Side-chain replacements in a minibinder against bacteriophage HK97-gp10

The target was the bacteriophage HK97-gp10 tail component from Eubacteriales.

Target sequence: MEFKSYKNDVLKAMKDCKKEFCEGVGTLVVAEAQGLTPVLTGNLKRSVTYEVMSDNAGVNVGVTNSAPYAVVIEKGLSGHKAQPFLEPGAMKSVSKVTNIAENIYRKLGGA

Starting binder sequence: LRAELRAELRAELRAERERRAARFGSPPPDDGDAFRVALSESGNFVTVEFGPKFEELMLDKILEKIFGDF

All structures and outcomes described here were computed predictions, not experimental measurements.

The binder mutant Lys61→Leu showed a predicted gain in affinity. In the binder's second helix, lysine had rested against target Tyr105, whereas leucine reached both Ile104 and Tyr105. A nonpolar side chain probably suited this hydrophobic patch better than a charged one. This mutant became the parent, the design on which further replacements were made.

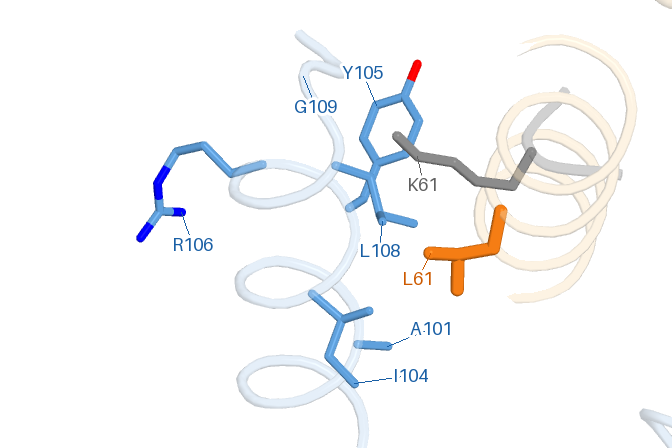
Lys61→Leu beside target Ile104, Tyr105 and Leu108, with the old side chain gray, the new one orange and target residues blue. Dashes in these pictures mark polar contacts in a single prediction; the text follows the consensus of the predictions, so the two can differ.

For Ala34→Asp, the prediction was weaker binding than the parent's. The loop alanine had grazed target Thr98, while aspartate found no steady partner, and binder Phe54 lost contact with target Val97 and Thr98. The added charge may have disturbed nearby packing. The parent was kept.

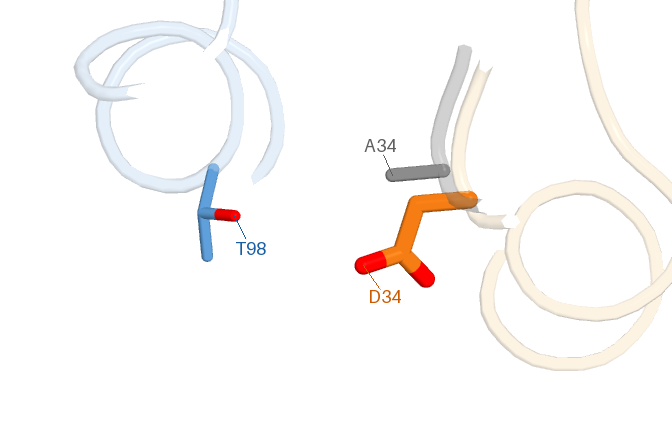
Ala34→Asp near target Thr98.

With Leu5→Phe and Arg20→Lys, both in the first helix, computed affinity moved sharply downward. Phenylalanine retained target Phe3 and Lys7 but exchanged Tyr6 for Val10, and binder Leu1 lost its packing against target Phe3 and Tyr6. Lysine did not preserve the arginine's salt bridge to target Asp55. Either replacement could have caused the loss, and neither was retained.

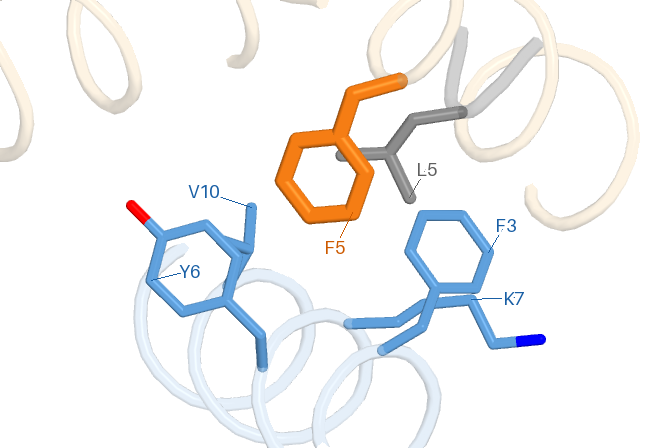
Leu5→Phe with target Phe3, Tyr6, Lys7 and Val10.

In the case of Asn44→Val with Leu57→Met, predicted binding suffered. The loop valine kept the backbone hydrogen bond to target Val63, and methionine in the second helix met target Ala101, Glu102 and Tyr105 as leucine had. These preserved contacts did not explain the decline, and the pair was dropped.

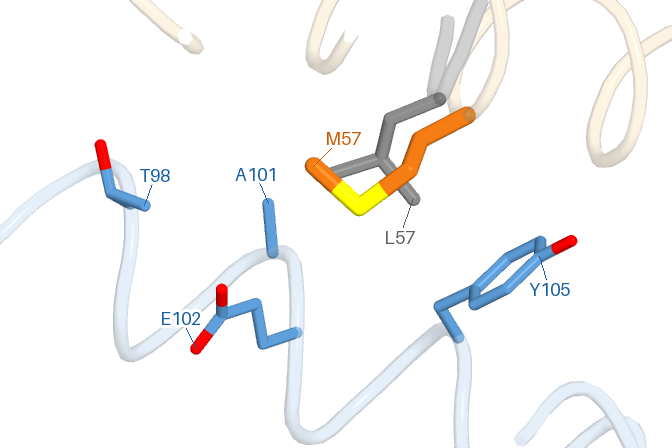
Leu57→Met with target Ala101, Glu102 and Tyr105.

In the Glu8→Leu mutant, interaction with the target was predicted to be disfavoured. Leucine in the first helix still lay against target Phe3 and Lys7, but it could not form the glutamate's salt bridge to Lys7. That charge pairing seemed to matter, and glutamate stayed.

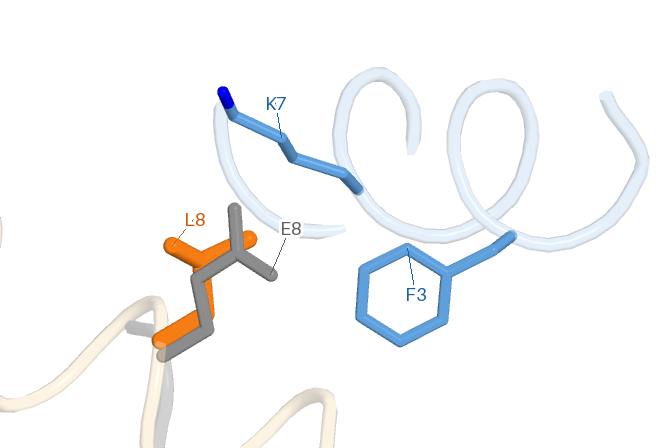
Glu8→Leu beside target Phe3 and Lys7.

Carrying Leu59→Ser and Asp60→Gln in the second helix, the modelled complex appeared less stable than the parent's. Serine contacted target Met14, which leucine had only brushed, and glutamine kept the aspartate's contact with target Tyr105. Packing was lost elsewhere, including between binder Met58 and target Phe21, but the effects of the replacements could not be separated. Both were discarded.

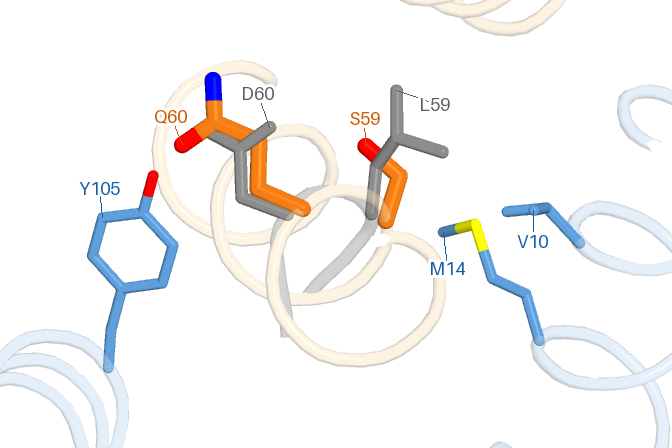
Leu59→Ser and Asp60→Gln with target Val10, Met14 and Tyr105.

Val48→Thr gave a large loss in predicted affinity. This second-strand position kept its backbone hydrogen bond to target Val59, but packing against that residue gave way to a further hydrogen bond to its backbone. Since threonine is close to valine in shape, the likely cost was a hydroxyl in nonpolar surroundings. Valine was retained.

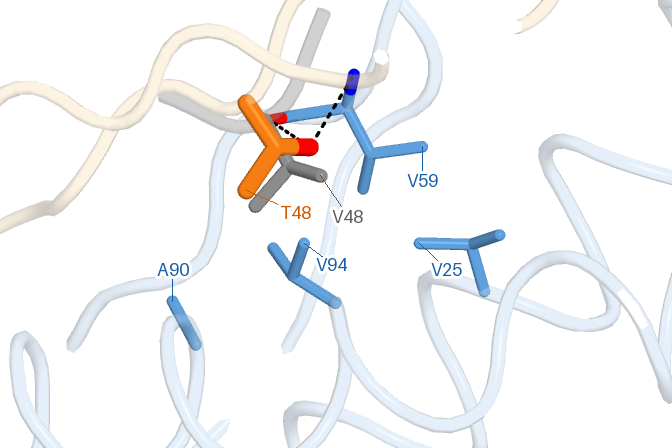
Val48→Thr among target Val25, Val59, Ala90 and Val94.

For Phe50→Ala, the expected result was poorer binding. The backbone hydrogen bond from the second strand to target Ala57 survived, but packing against target Lys18, Phe21, Cys22 and Ala57 disappeared. A methyl group presumably could not fill the space left by the ring, and the parent stood.

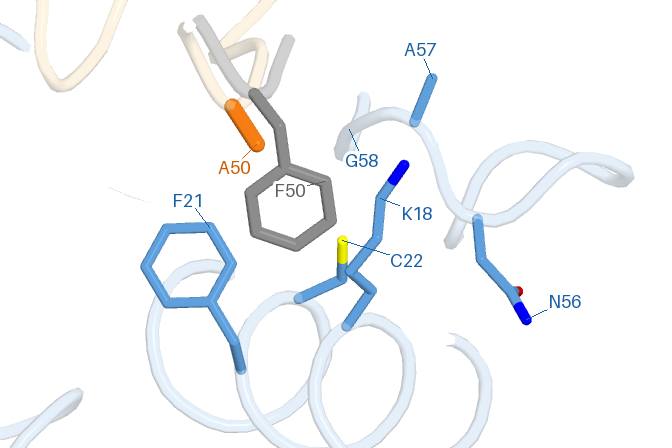
Phe50→Ala with target Lys18, Phe21, Cys22 and Ala57.

Under Leu39→Asn, modelled affinity fell. Leucine in the first strand had lain against target Glu74 and Lys75, whereas asparagine only skimmed Lys75 and Glu87. These charged residues also offer aliphatic stems, which a small polar amide probably covered poorly. The replacement was not kept.

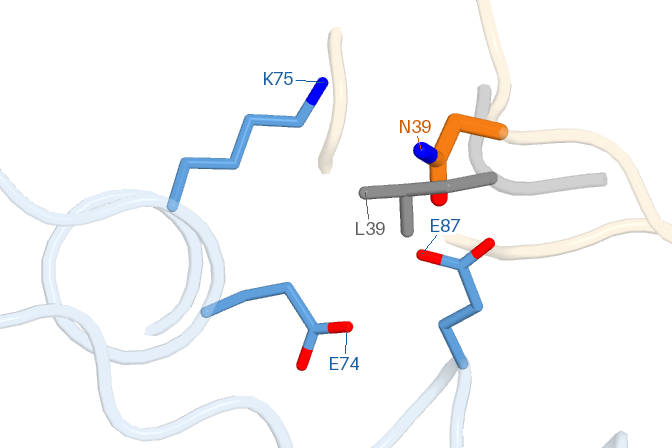
Leu39→Asn near target Glu74, Lys75 and Glu87.

With Phe45→Tyr and Glu49→Asp, binding was predicted to suffer. The loop tyrosine preserved contact with target Asn60, while the shorter aspartate in the second strand scarcely reached target Met53, against which glutamate had packed. Reduced reach was a plausible cause, although neither replacement was isolated. The parent was unchanged.

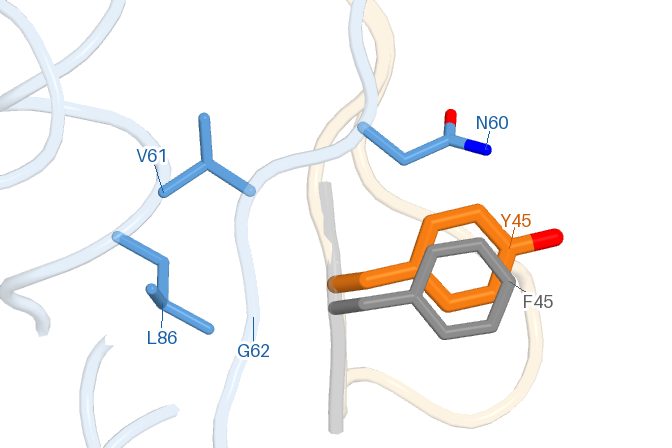
Phe45→Tyr with target Asn60, Val61, Gly62 and Leu86.

In the mutant combining Leu39→Tyr and Phe70→Gln, interaction was predicted to be favoured. Tyrosine maintained packing with target Glu74 and Lys75, extended it to Glu87 and hydrogen-bonded to Glu74, although binder Asn44 lost its backbone bond to target Val63. The binder's terminal residue 70 had no steady target contact in either form. A broad ring with a polar tip was thus the likelier source of the gain, but it was not tested alone. Both replacements passed into the new parent.

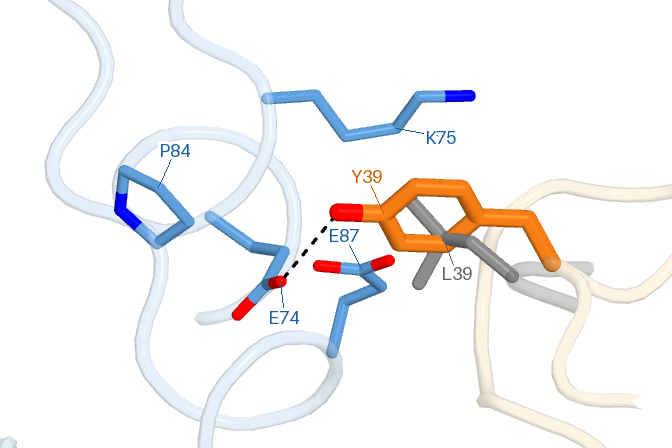
Leu39→Tyr with target Glu74, Lys75, Pro84 and Glu87.

Bearing Thr47→Val and Leu57→Glu, the computed complex appeared less stable than that of the new parent. Valine in the second strand still met target Met53, but glutamate gave up the leucine's contacts with target Ala101, Glu102 and Tyr105. A carboxylate may have been ill suited to a partly nonpolar surface with its own negative charge. The pair was set aside.

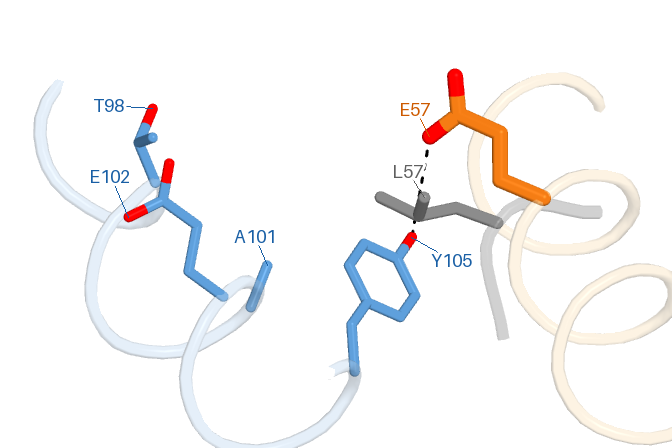
Leu57→Glu near target Ala101, Glu102 and Tyr105.

Thr47→Val alone produced essentially no change in predicted affinity. Contact with target Met53 became marginal, and the threonine hydroxyl appeared dispensable. This pointed to Leu57→Glu as the main liability in the preceding mutant. The parent kept threonine.

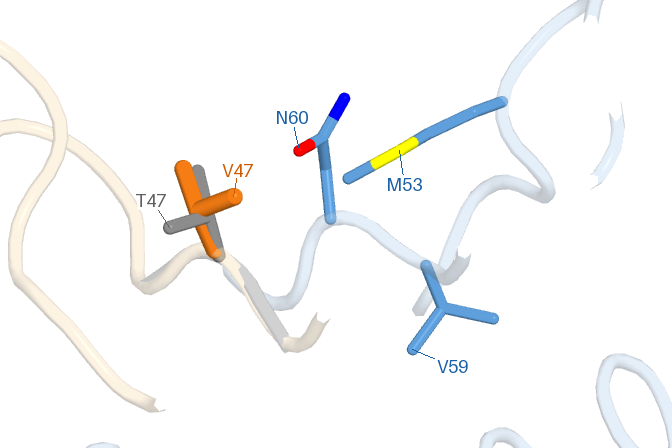
Thr47→Val with target Met53, Val59 and Asn60.

For Phe45→Gln, the prediction was little or no change in binding. Glutamine contacted target Val61 where phenylalanine had contacted Asn60, suggesting that this loop position did not require an aromatic ring. It was not carried forward.

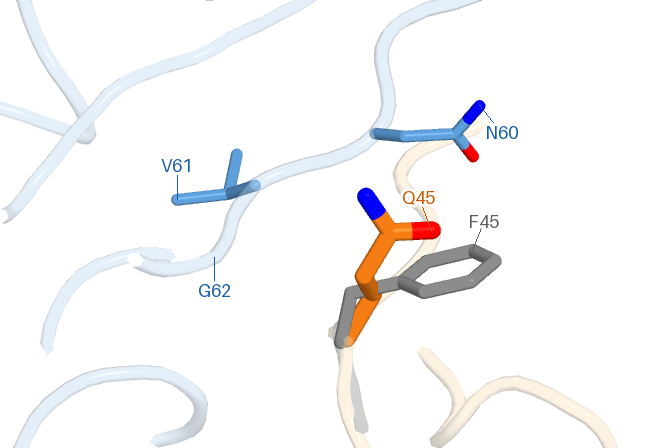
Phe45→Gln beside target Asn60, Val61 and Gly62.

With Ala34→Asp and Leu57→Glu together, computed affinity dropped steeply. Neither carboxylate held a steady target contact, and binder Phe54 lost its packing against target Val97 and Thr98. The result was consistent with both acids being unfavourable along this target helix, and neither was adopted.

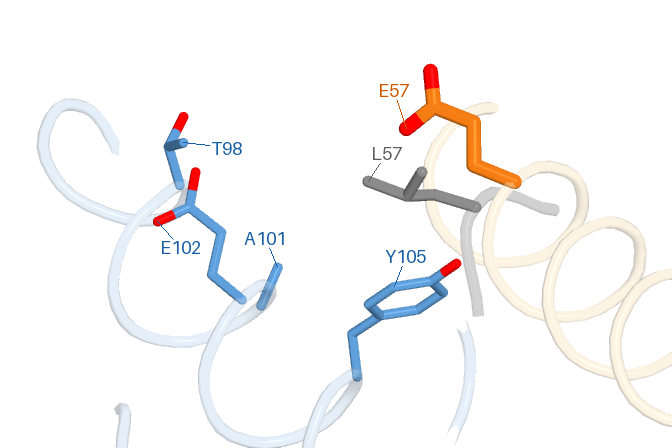
Leu57→Glu with target Thr98, Ala101, Glu102 and Tyr105.

In the case of Val48→Met, predicted binding suffered greatly. Methionine kept the backbone bond and packing with target Val59 and also reached Val25, Val29 and Ala90. However, binder Val37, Glu49 and Phe54 lost contact with target Val94, Met53 and Thr98, respectively. The longer side chain may have crowded the site at the expense of surrounding packing. Valine again stayed.

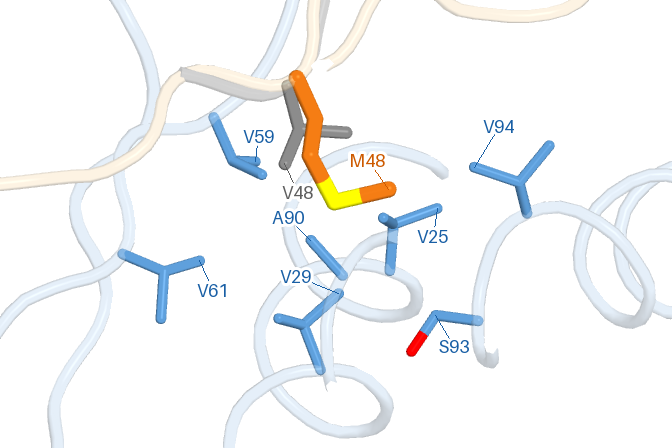
Val48→Met among target Val25, Val29, Val59 and Ala90.

Under Lys53→Ile, interaction with the target was expected to be disfavoured. Neither side chain at this second-helix position engaged the target steadily, so direct contacts offered no explanation. Binder Phe54 and Leu57 parted from target Thr98 and Glu102, respectively, hinting at an indirect effect. Lysine was kept.

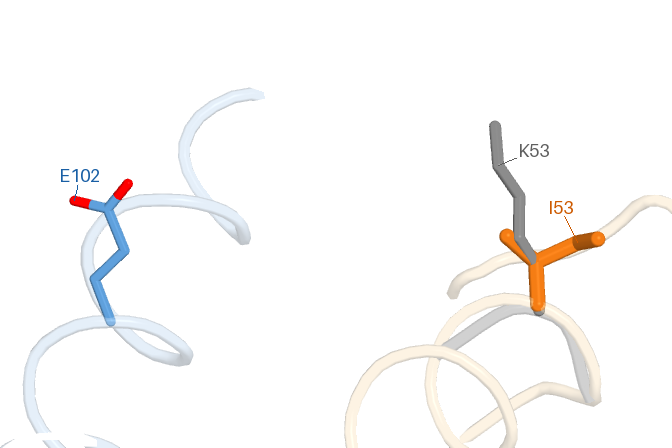
Lys53→Ile near target Glu102.

Carrying Lys53→Tyr, the modelled complex appeared about as stable as the parent's. Unlike lysine, tyrosine lay against target Thr98 and Glu102 and formed a hydrogen bond to Glu102. The added contacts brought no clear predicted benefit, and the parent was retained.

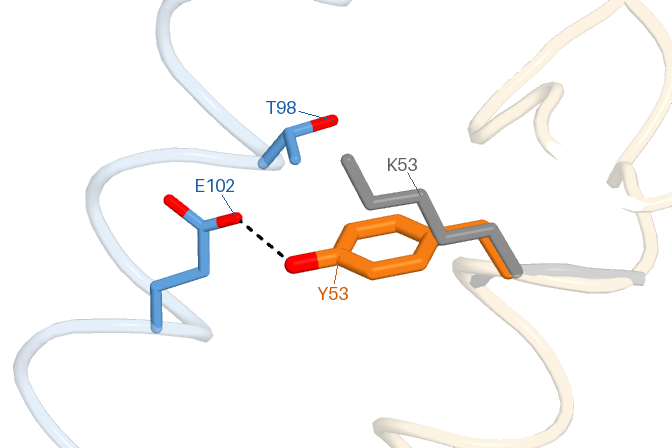
Lys53→Tyr with target Thr98 and Glu102.

Ala34→Asp combined with Phe45→Gln gave a large loss in predicted affinity. Glutamine again exchanged target Asn60 for Val61. Aspartate this time packed against and hydrogen-bonded to target Thr98, but sat close to the like charge of Glu102. Because Phe45→Gln alone had been neutral, aspartate was the probable liability, although a joint effect remained possible. The mutant was discarded.

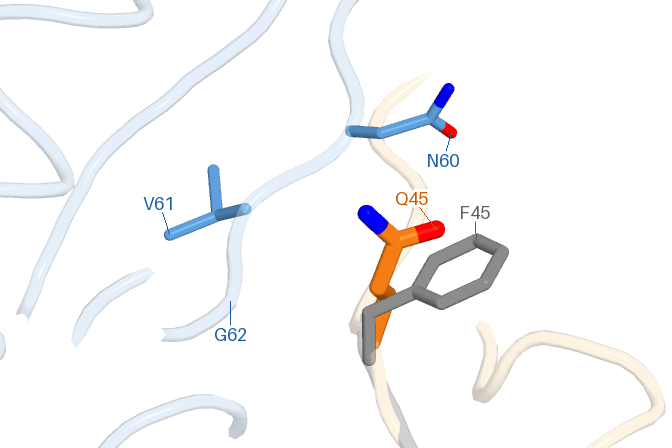
Phe45→Gln with target Asn60, Val61 and Gly62.

The best design overall carried Lys61→Leu, Leu39→Tyr and Phe70→Gln. It was predicted to bind far better than the starting design, and its interface was modelled with confidence.

Final binder sequence: LRAELRAELRAELRAERERRAARFGSPPPDDGDAFRVAYSESGNFVTVEFGPKFEELMLDLILEKIFGDQ

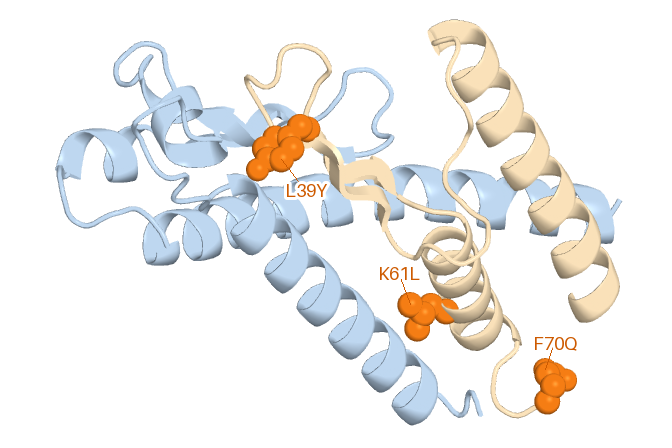
The final complex, with the target pale blue, the binder pale orange and side chains that differ from the start as orange spheres.

The predictions favoured a binder that paired a strand with the target and surrounded it with fitted hydrophobic packing. Binder Val46, Val48 and Phe50 made backbone hydrogen bonds to target Val61, Val59 and Ala57, respectively. Position 48 did best with a compact nonpolar side chain, and position 50 with a large ring. Leucines at binder positions 57 and 61 suited the helical surface around target Tyr105, and tyrosine at 39 appeared to suit target Glu74, Lys75 and Glu87. The salt bridge from binder Glu8 to target Lys7 seemed worth preserving, as did, less certainly, binder Leu5 and the bridge from binder Arg20 to target Asp55. Binder Leu9, Phe35, Val37, Phe54, Met58 and Ile62 supplied further packing but were never varied.

The predictions disfavoured acidic residues at binder positions 34 and 57, polarity or extra length at 48, truncation at 50, a small amide at 39 and isoleucine at 53. Glutamine at 45, valine at 47 and tyrosine at 53 were each tolerated alone, and added contacts did not by themselves ensure better predicted binding.